Biochemist: Our target is an MliC family protein from Candidatus Competibacteraceae, possibly just one domain of it; the family is known for lysozyme inhibitors. The binder is a nanobody. Here are the two chains, each numbered sequentially from its first residue.

Target sequence: MPAGSDSFIEARYLCPDGMAVMVRYNRAEDYADVTLDTASTPVRLPLALSGSGARYSDGAYEIWEAKSILRLTTPDGTVRDNCMKL
Starting nanobody: QVQLQESGGGLVQAGGSLRLSCAASGSISNFEVRTWYRQAPGKQREWVATMINSGSTLYASSVEGRFTLSRDNAKNTVYLQMNSLKPEDTAVYYCNLLDEYGFYWGQGTQVTVSS

Structure prediction before any mutation:
């Protein structure tokens, strides 16, 4: 399922607690690959319902991005608001 | 492949200073995020400080005012100047860098602050 280079958008975010997050959005296939600085491999999150912005979740991880701000939820239940796009 | 080497750790008395270095080698890369973490025995890894490519910095409250990030882009190196060291700063310090390809971690350098 390789998206062509033009169907994939890369963004990087910095959370207020210093965690850096890399996200590769595949709009053609409706998923996002999320890599946290504490992890060795990306986690693929399918596109999920949202009222505004873009939300991706596998039920354990979730990202929600609107207006260049990312919210990240990790499986331990931690929510990081206000991760700013770099 | 980028490889990181931390250096500058050691044993120092409380109130003393150390400067840690994290040098990247292999491929020359423009790192967007440069971060230090530390881990003391029996504790979870703790964020210390981050510098983004613009030069803007963030510090954990436990180190703000005592630790300072700087960089030398020609040497592809980030520095952590640690002043007014306390026994609570004893830990292995890890460098983490982010470029367009992903995250890179060093092996860590031990800092021990004696009272």
């Amino acid at each position: 399922m390789p998206a062509g280079s033009d169907s994939f958008i890369e963004a990087r975010y910095l959370c207020p607690d210093g965690m850096a997050v890399m996200v590769r959005y595949n709009r053609a296939e409706d998923y996002a690959d999320v890599t946290l600085d504490t992890a060795s491999t990306p986690v693929r999150l399918p596109l999920a319902l949202s009222g505004s912005g873009a939300r991706y979740s596998d039920g354990a991880y979730e990202i929600w991005e609107a207006k260049s701000i990312l919210r990240l939820t990790t499986p331990d239940g931690t929510v990081r608001d206000n991760c700013m796009k770099l | 492949q980028v490889q990181l080497q931390e250096s500058g750790g050691g044993l120092v008395q409380a109130g003393g200073s150390l400067r840690l270095s994290c040098a990247a080698s292999g491929s020359i890369s423009n790192f967007e995020v440069r971060t230090w973490y530390r881990q003391a025995p029996g504790k979870q890894r703790e964020w210390v400080a981050t510098m983004i490519n613009s030069g803007s910095t963030l510090y954990a409250s436990s180190v703000e005012g005592r630790f300072t990030l700087s960089r030398d882009n020609a040497k592809n190196t980030v520095y952590l100047q640690m002043n007014s060291l306390k026994p609570e700063d004893t830990a292995v310090y890890y460098c983490n860098l982010l470029d367009e390809y992903g995250f890179y971690w060093g092996q860590g350098t031990q800092v021990t602050v004696s009272s």

How does the starting design sit?

Structural biologist: Every structure here is a model, and every shift in binding is a computed forecast, not a laboratory measurement. In the model, all three CDRs and some framework residues meet the target. In CDR1, binder E32 forms a salt bridge with target R12 and also touches L86, while V33 rests against A20. In CDR2, T50 and L58 lie against L14, and I52 meets L86. In CDR3, L98 contacts R12, and F103 covers A20, T35, L36 and D37. From the framework, Y37 hydrogen-bonds to D37, W47 sits on D17 and G18, and the W105 side chain hydrogen-bonds to the backbone of D37. That is the first baseline.

Biochemist: Start in CDR2. I'd welcome your opinion on whether T50Y+I52V pushes the affinity of the binder up or down.

Structural biologist: Down, and by a large margin in the prediction, so the baseline stays. Before the change, T50 sits against target L14 and I52 against L86. The mutant has no reliably modelled pose, so its new contacts can't be read. Tyrosine is much bulkier than threonine and may crowd the L14 area, but the pair doesn't show which substitution does the harm.

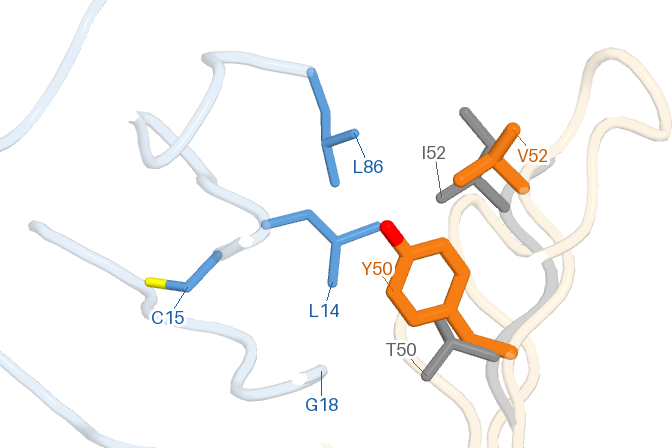
Close-up of T50Y+I52V, with the old side chains in gray, the new ones in orange and target residues L14, C15, G18 and L86 in blue. Dashes in these pictures mark polar contacts in a single prediction; the text goes by what most predictions agree on, which may be fewer bonds.

Biochemist: Now CDR3. Could you possibly give me your verdict on N96M+D99V: a help, a hindrance, or neither for binding the target?

Structural biologist: A help, according to the prediction, and both substitutions enter the baseline. N96 only grazes target D37, whereas M96 rests firmly against it. At 99, the aspartate's marginal contact with R12 and M22 shrinks to a marginal one with R12. Nearby, F103 adds V21 and M22 to its contacts, while I52 loses L86. Methionine's longer side chain probably accounts for the fuller contact at D37, though the gain belongs to the pair.

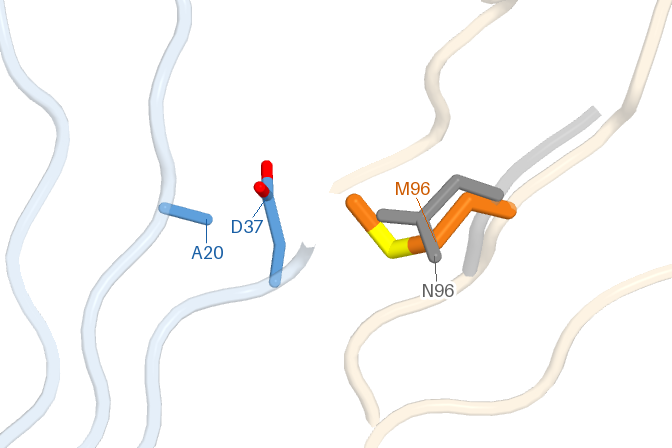
Close-up of N96M, with target residues A20 and D37.

Biochemist: True or false: V33I+G102L, one substitution in CDR1 and one in CDR3, makes the binder a weaker binder of the target.

Structural biologist: True, it is predicted to become weaker, so the baseline is unchanged. The larger I33 does settle against target L86, which V33 only brushes, and Y101 picks up R12. But F103 loses V21, and L102 finds no lasting contact where G102 had a slight one with M22. The contacts are mixed and don't clearly explain the drop.

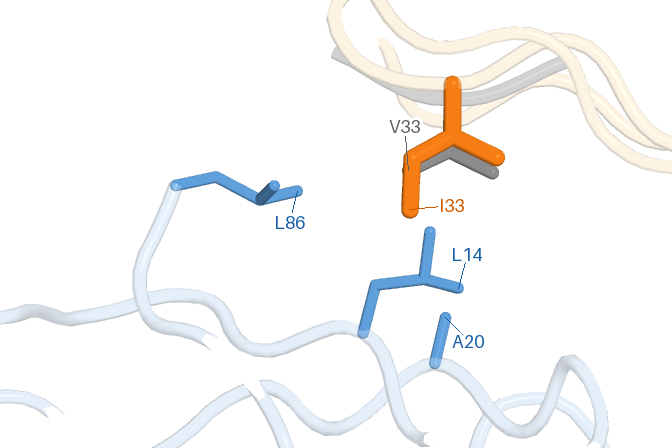
Close-up of V33I, with target residues L14, A20 and L86.

Biochemist: Does binding survive V33A+M96N intact?

Structural biologist: No, it is predicted to weaken greatly, and the baseline keeps V33 and M96. A33 loses even the faint contact with target L86, and N96 falls back to grazing D37. The losses spread: Y37 no longer rests against D37, and F103 gives up V21 and M22. Both new side chains are smaller, which may leave the interface less well filled, but their effects can't be separated here.

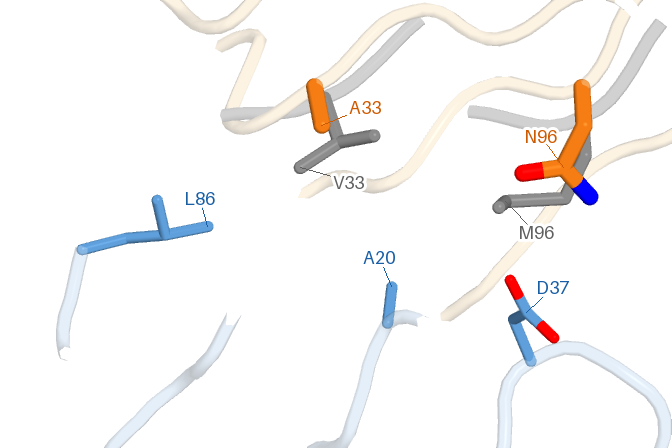
Close-up of V33A+M96N, with target residues A20, D37 and L86.

Biochemist: Which direction does the affinity for the target move with T50R+F103D?

Structural biologist: Downward, and steeply, in the prediction; neither substitution is kept. F103 is the broadest contact in the baseline, touching target A20, V21, M22, T35, L36 and D37, while T50 lies against L14. The mutant can't be placed with confidence. A small, charged aspartate is a poor substitute for a large aromatic ring on a mostly nonpolar patch, and it would also sit near the like-charged D37. That is a likely contributor, though T50R may share the blame.

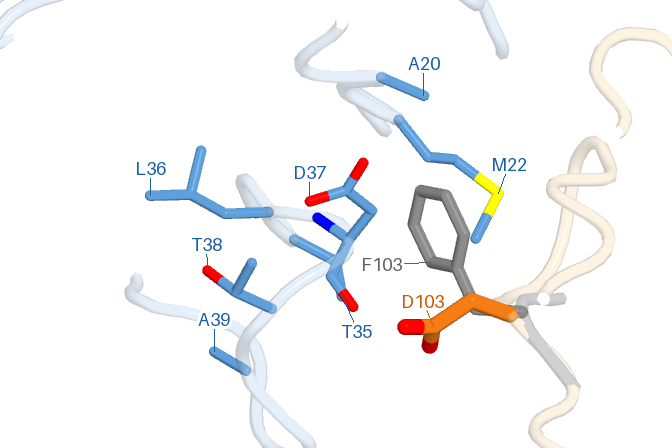
Close-up of F103D, the mutant laid onto the earlier design's pose, with target residues A20, M22, T35, L36, D37, T38 and A39.

Biochemist: Answer with up, down, or flat: how does the E32Y+V99D mutant affect binding?

Structural biologist: Up, by prediction, and the baseline takes on both. E32 holds target R12 through a salt bridge. Y32 gives up that charge pairing but hydrogen-bonds to R12, lies against it, and also covers L86. Position 99 returns to its original aspartate and still only skims R12. Tyrosine plausibly helps by pairing a polar group with a broad aromatic face, although the improvement is recorded only for the two together.

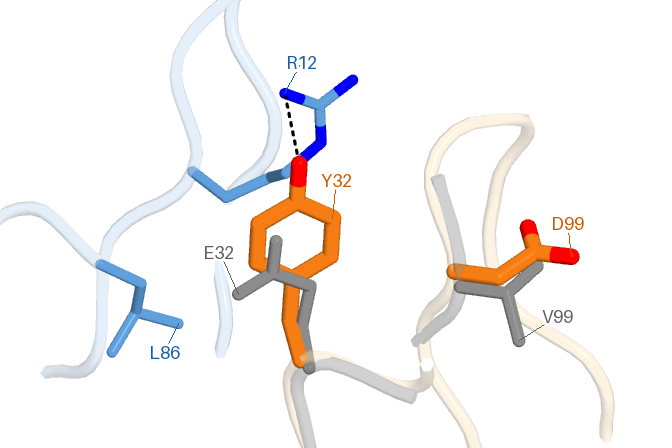
Close-up of E32Y+V99D, with target residues R12 and L86.

Biochemist: I'd welcome your opinion on whether V33L+M96N pushes the affinity of the binder up or down.

Structural biologist: Down, again by a large predicted margin, and the baseline stands. L33 gains plenty, resting on target L14, A20 and L86, and binder R45 reaches T38. Yet N96 merely grazes D37, and F103 loses V21 and M22. The extra leucine contact doesn't make up for the rest. The shorter, polar asparagine is a reasonable suspect, not a proven one.

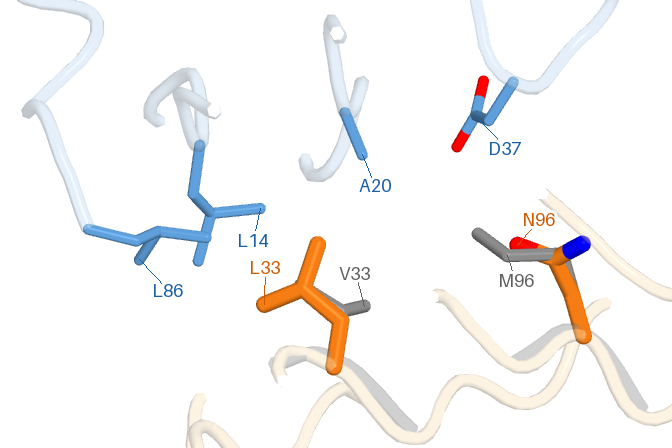
Close-up of V33L+M96N, with target residues L14, A20, D37 and L86.

Biochemist: Could you possibly give me your verdict on I52S+D99E: a help, a hindrance, or neither for binding the target?

Structural biologist: A hindrance, and a large one in the prediction, so nothing changes in the baseline. Both original residues have only light contacts: I52 with target L14 and L86, D99 with R12. The mutant's pose is too uncertain to interpret, and such modest contacts don't explain so large a loss.

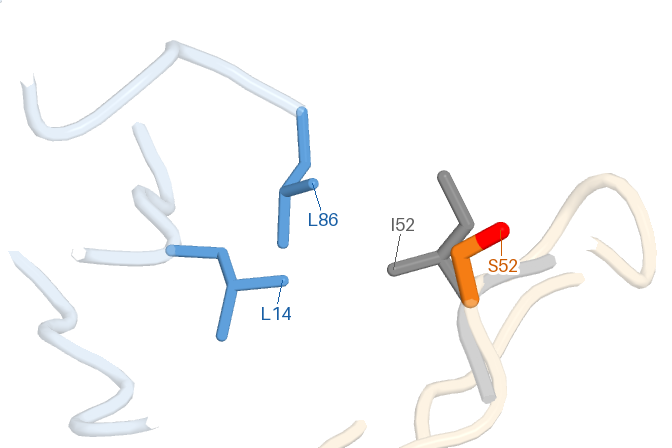
Close-up of I52S, the mutant laid onto the earlier design's pose, with target residues L14 and L86.

Biochemist: True or false: Y32L+Y101W makes the binder a weaker binder of the target.

Structural biologist: True, it is predicted to become weaker, and Y32 and Y101 remain in the baseline. L32 still rests against target R12 but loses both the hydrogen bond to it and the contact with L86. W101 just skims M22, as Y101 did. Leucine has no polar group to offer the arginine, which probably matters, though a contribution from Y101W can't be excluded.

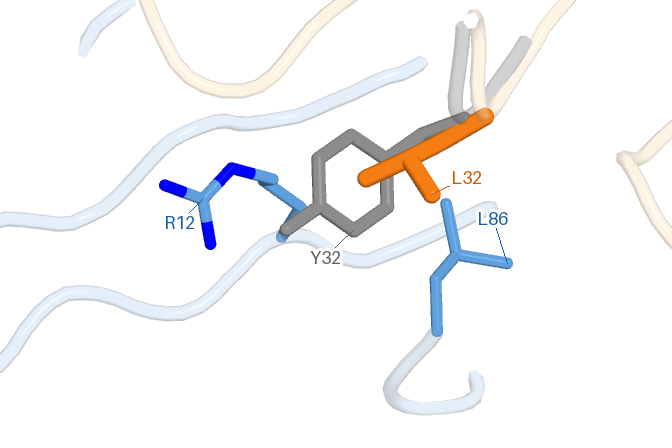
Close-up of Y32L, with target residues R12 and L86.

Biochemist: Does binding survive L98I+D99T intact?

Structural biologist: No, it is predicted to weaken severely, and the baseline is retained. L98 lies against target R12, and D99 has a marginal contact with the same residue. No trustworthy pose emerges for the mutant. Isoleucine is as greasy as leucine but differently branched, so shape could matter; the contacts can't settle it.

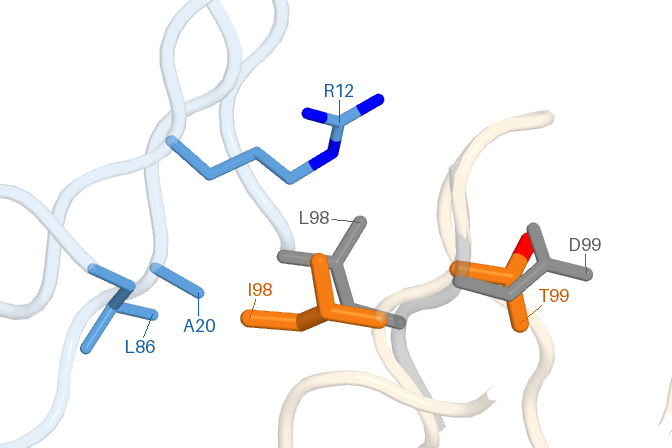
Close-up of L98I+D99T, with target residues R12, A20 and L86.

Biochemist: Which direction does the affinity for the target move with Y32E+L58K?

Structural biologist: Downward, with a large predicted loss, so the baseline holds. E32 restores the salt bridge with target R12 but gives up L86. K58 trades a light touch on L14 for a hydrogen bond to the backbone of P16. Meanwhile, the hydrogen bond from the E100 backbone to R12 disappears. New polar bonds evidently don't offset the losses in this model, but the two substitutions can't be ranked.

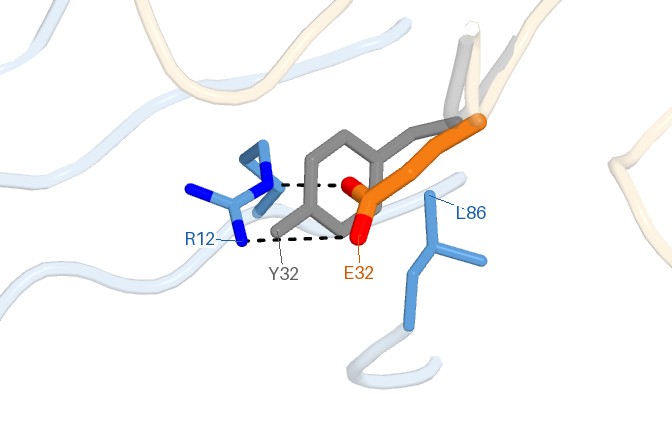
Close-up of Y32E, with target residues R12 and L86.

Biochemist: Answer with up, down, or flat: how does the L98I+Y101E mutant affect binding?

Structural biologist: Down, far down in the prediction, and the baseline keeps L98 and Y101. L98 sits against target R12, while Y101 only skims M22. The mutant again lacks a dependable pose. L98I has now accompanied two heavy predicted losses with different partners, which makes it suspect, but it has never been tested alone.

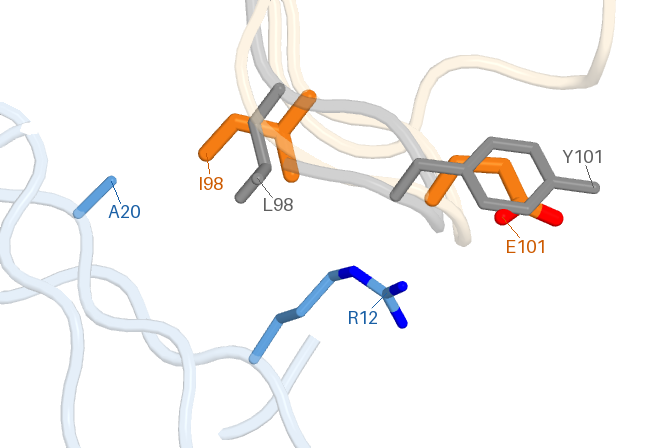
Close-up of L98I+Y101E, with target residues R12 and A20.

Biochemist: I'd welcome your opinion on whether V33L+I52L pushes the affinity of the binder up or down.

Structural biologist: Neither direction, it seems; predicted binding is about the same, and the baseline isn't replaced. L33 now rests on target L14 instead of skimming A20 and L86, while T50 loses its own L14 contact. L52 keeps the light touches on L14 and L86 that I52 had. One nonpolar side chain appears to stand in for another's contact.

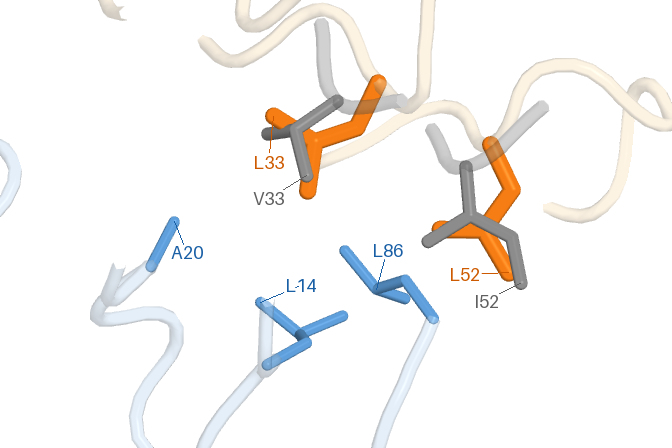
Close-up of V33L+I52L, with target residues L14, A20 and L86.

Biochemist: Could you possibly give me your verdict on V33R+F103L: a help, a hindrance, or neither for binding the target?

Structural biologist: A hindrance, predicted to be large, so both original residues stay in the baseline. V33 has slight contacts with target A20 and L86; F103 spans A20, V21, M22, T35, L36 and D37. The mutant's placement is unreliable. Leucine is nonpolar but smaller than phenylalanine and has no ring, so it may cover less of that patch. The charged R33 could equally be at fault.

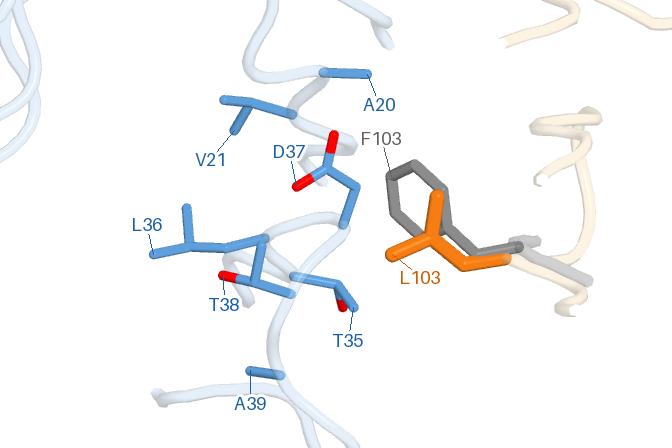
Close-up of F103L, the mutant laid onto the earlier design's pose, with target residues A20, V21, T35, L36, D37, T38 and A39.

Biochemist: True or false: T50G+L58W makes the binder a weaker binder of the target.

Structural biologist: True, it is predicted to become weaker, and the baseline remains. G50 has no side chain to hold target L14, so that contact goes. W58 does the reverse, turning L58's light touch on L14 into a solid one. The tryptophan's gain apparently doesn't compensate, at least in this combination.

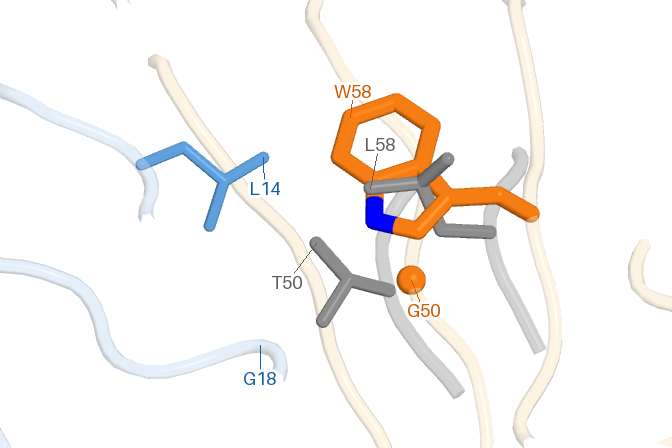
Close-up of T50G+L58W, with target residues L14 and G18.

Biochemist: Does binding survive T50L+M96Y intact?

Structural biologist: No, it is predicted to weaken greatly, and T50 and M96 stay in the baseline. T50 rests on target L14 and M96 on D37. The mutant can't be positioned confidently, so there is no new contact to blame. Both replacements are bulkier and might fit poorly, but that is only a guess.

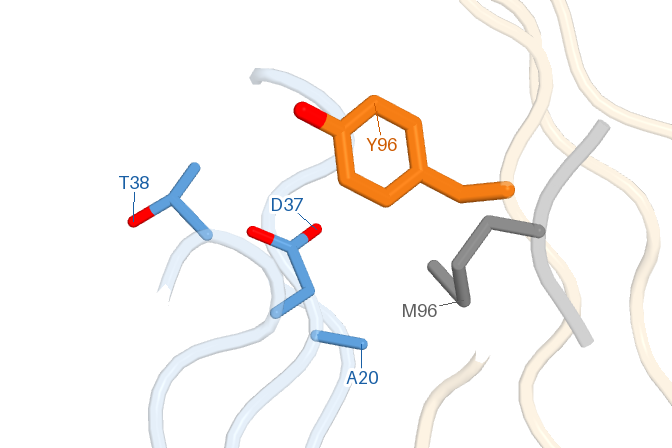
Close-up of M96Y, with target residues A20, D37 and T38.

Biochemist: Which direction does the affinity for the target move with T50V+E100W?

Structural biologist: Downward, and sharply, in the prediction; the baseline is kept. T50 lies against target L14, and E100 hydrogen-bonds to R12 through its backbone. The mutant has no pose worth interpreting. Valine is close to threonine in size, so the far larger W100 may be the greater disturbance, but the contacts can't confirm it.

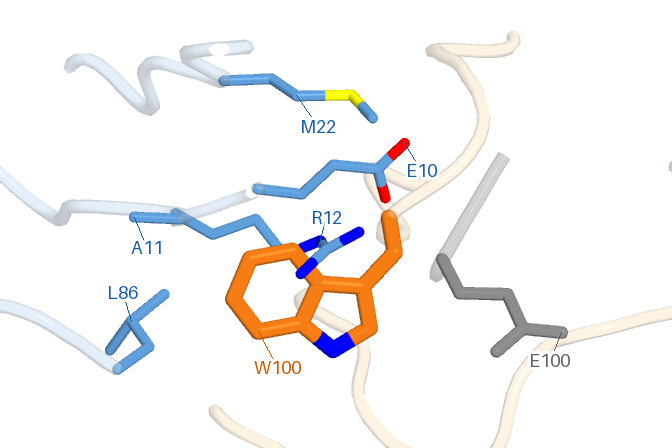
Close-up of E100W, the mutant laid onto the earlier design's pose, with target residues E10, A11, R12, M22 and L86.

Biochemist: Answer with up, down, or flat: how does the I52T+E100T mutant affect binding?

Structural biologist: Flat, by prediction, and the baseline is not replaced. T52 keeps a light touch on target L14 but loses the one on L86, which V33 now covers. T100 preserves the backbone hydrogen bond to R12. Since that bond doesn't use the side chain, it is reasonable that losing glutamate's charge costs little here.

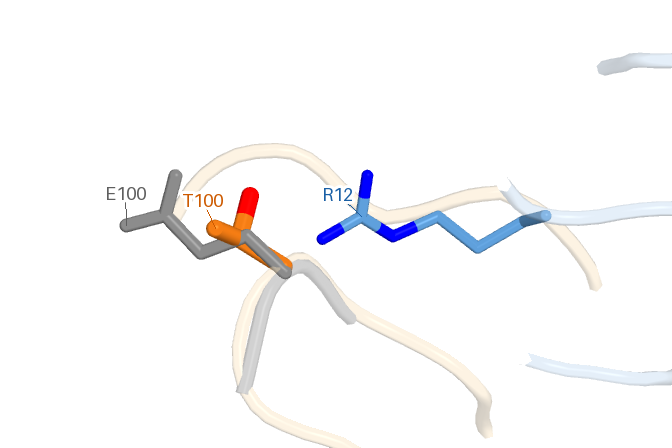
Close-up of E100T, with target residue R12.

Biochemist: So which design comes out best overall?

Structural biologist: The baseline set by E32Y+V99D, which also carries N96M. Because position 99 is back to aspartate, it differs from the starting design only by E32Y and N96M. Its predicted binding is far better than the start's, and its interface is modelled with confidence.

Final nanobody: QVQLQESGGGLVQAGGSLRLSCAASGSISNFYVRTWYRQAPGKQREWVATMINSGSTLYASSVEGRFTLSRDNAKNTVYLQMNSLKPEDTAVYYCMLLDEYGFYWGQGTQVTVSS

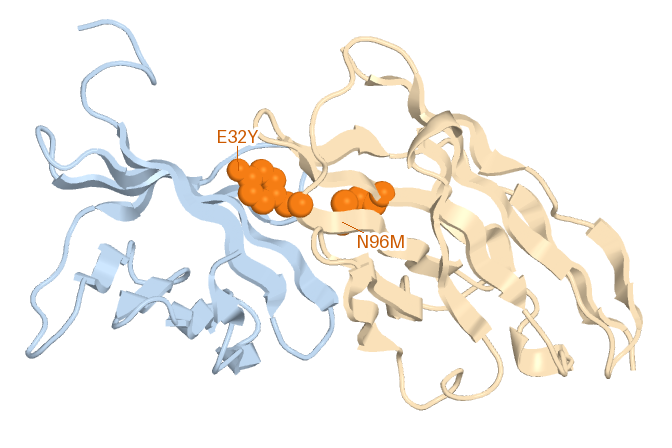
The whole final complex, with the target in pale blue, the binder in pale orange and the side chains that differ from the start as orange spheres.

Biochemist: What, then, does this target want from a binder?

Structural biologist: The predictions favor a large aromatic at 103, over the target patch formed by A20, V21, M22, T35, L36 and D37. Aspartate and leucine there both come with large losses, though each has a partner substitution. At 32, they favor tyrosine, which can hydrogen-bond to R12 and cover L86; leucine and glutamate both fare worse in their pairs. At 96, they favor methionine against D37. Asparagine accompanies two large losses, one of them beside V33L, which is tolerated in another pair.

Threonine at 50, against L14, is the safest choice: every replacement tried, whether larger, smaller or similar, comes with a loss, though never alone. Leucine at 98, against R12, also looks worth keeping. The backbone of residue 100 should stay free to bond with R12; threonine is tolerated there, while tryptophan is doubtful.

Positions 33 and 52 seem more forgiving, but only in some combinations. Y37, W47 and W105 hold D37, D17 and G18 in the model and were never varied, so their importance is inferred from contacts alone. What the predictions advise against is trading away the broad contact at 103, or counting on one new contact to repay losses elsewhere. Whether any of these nanobodies truly binds remains unknown.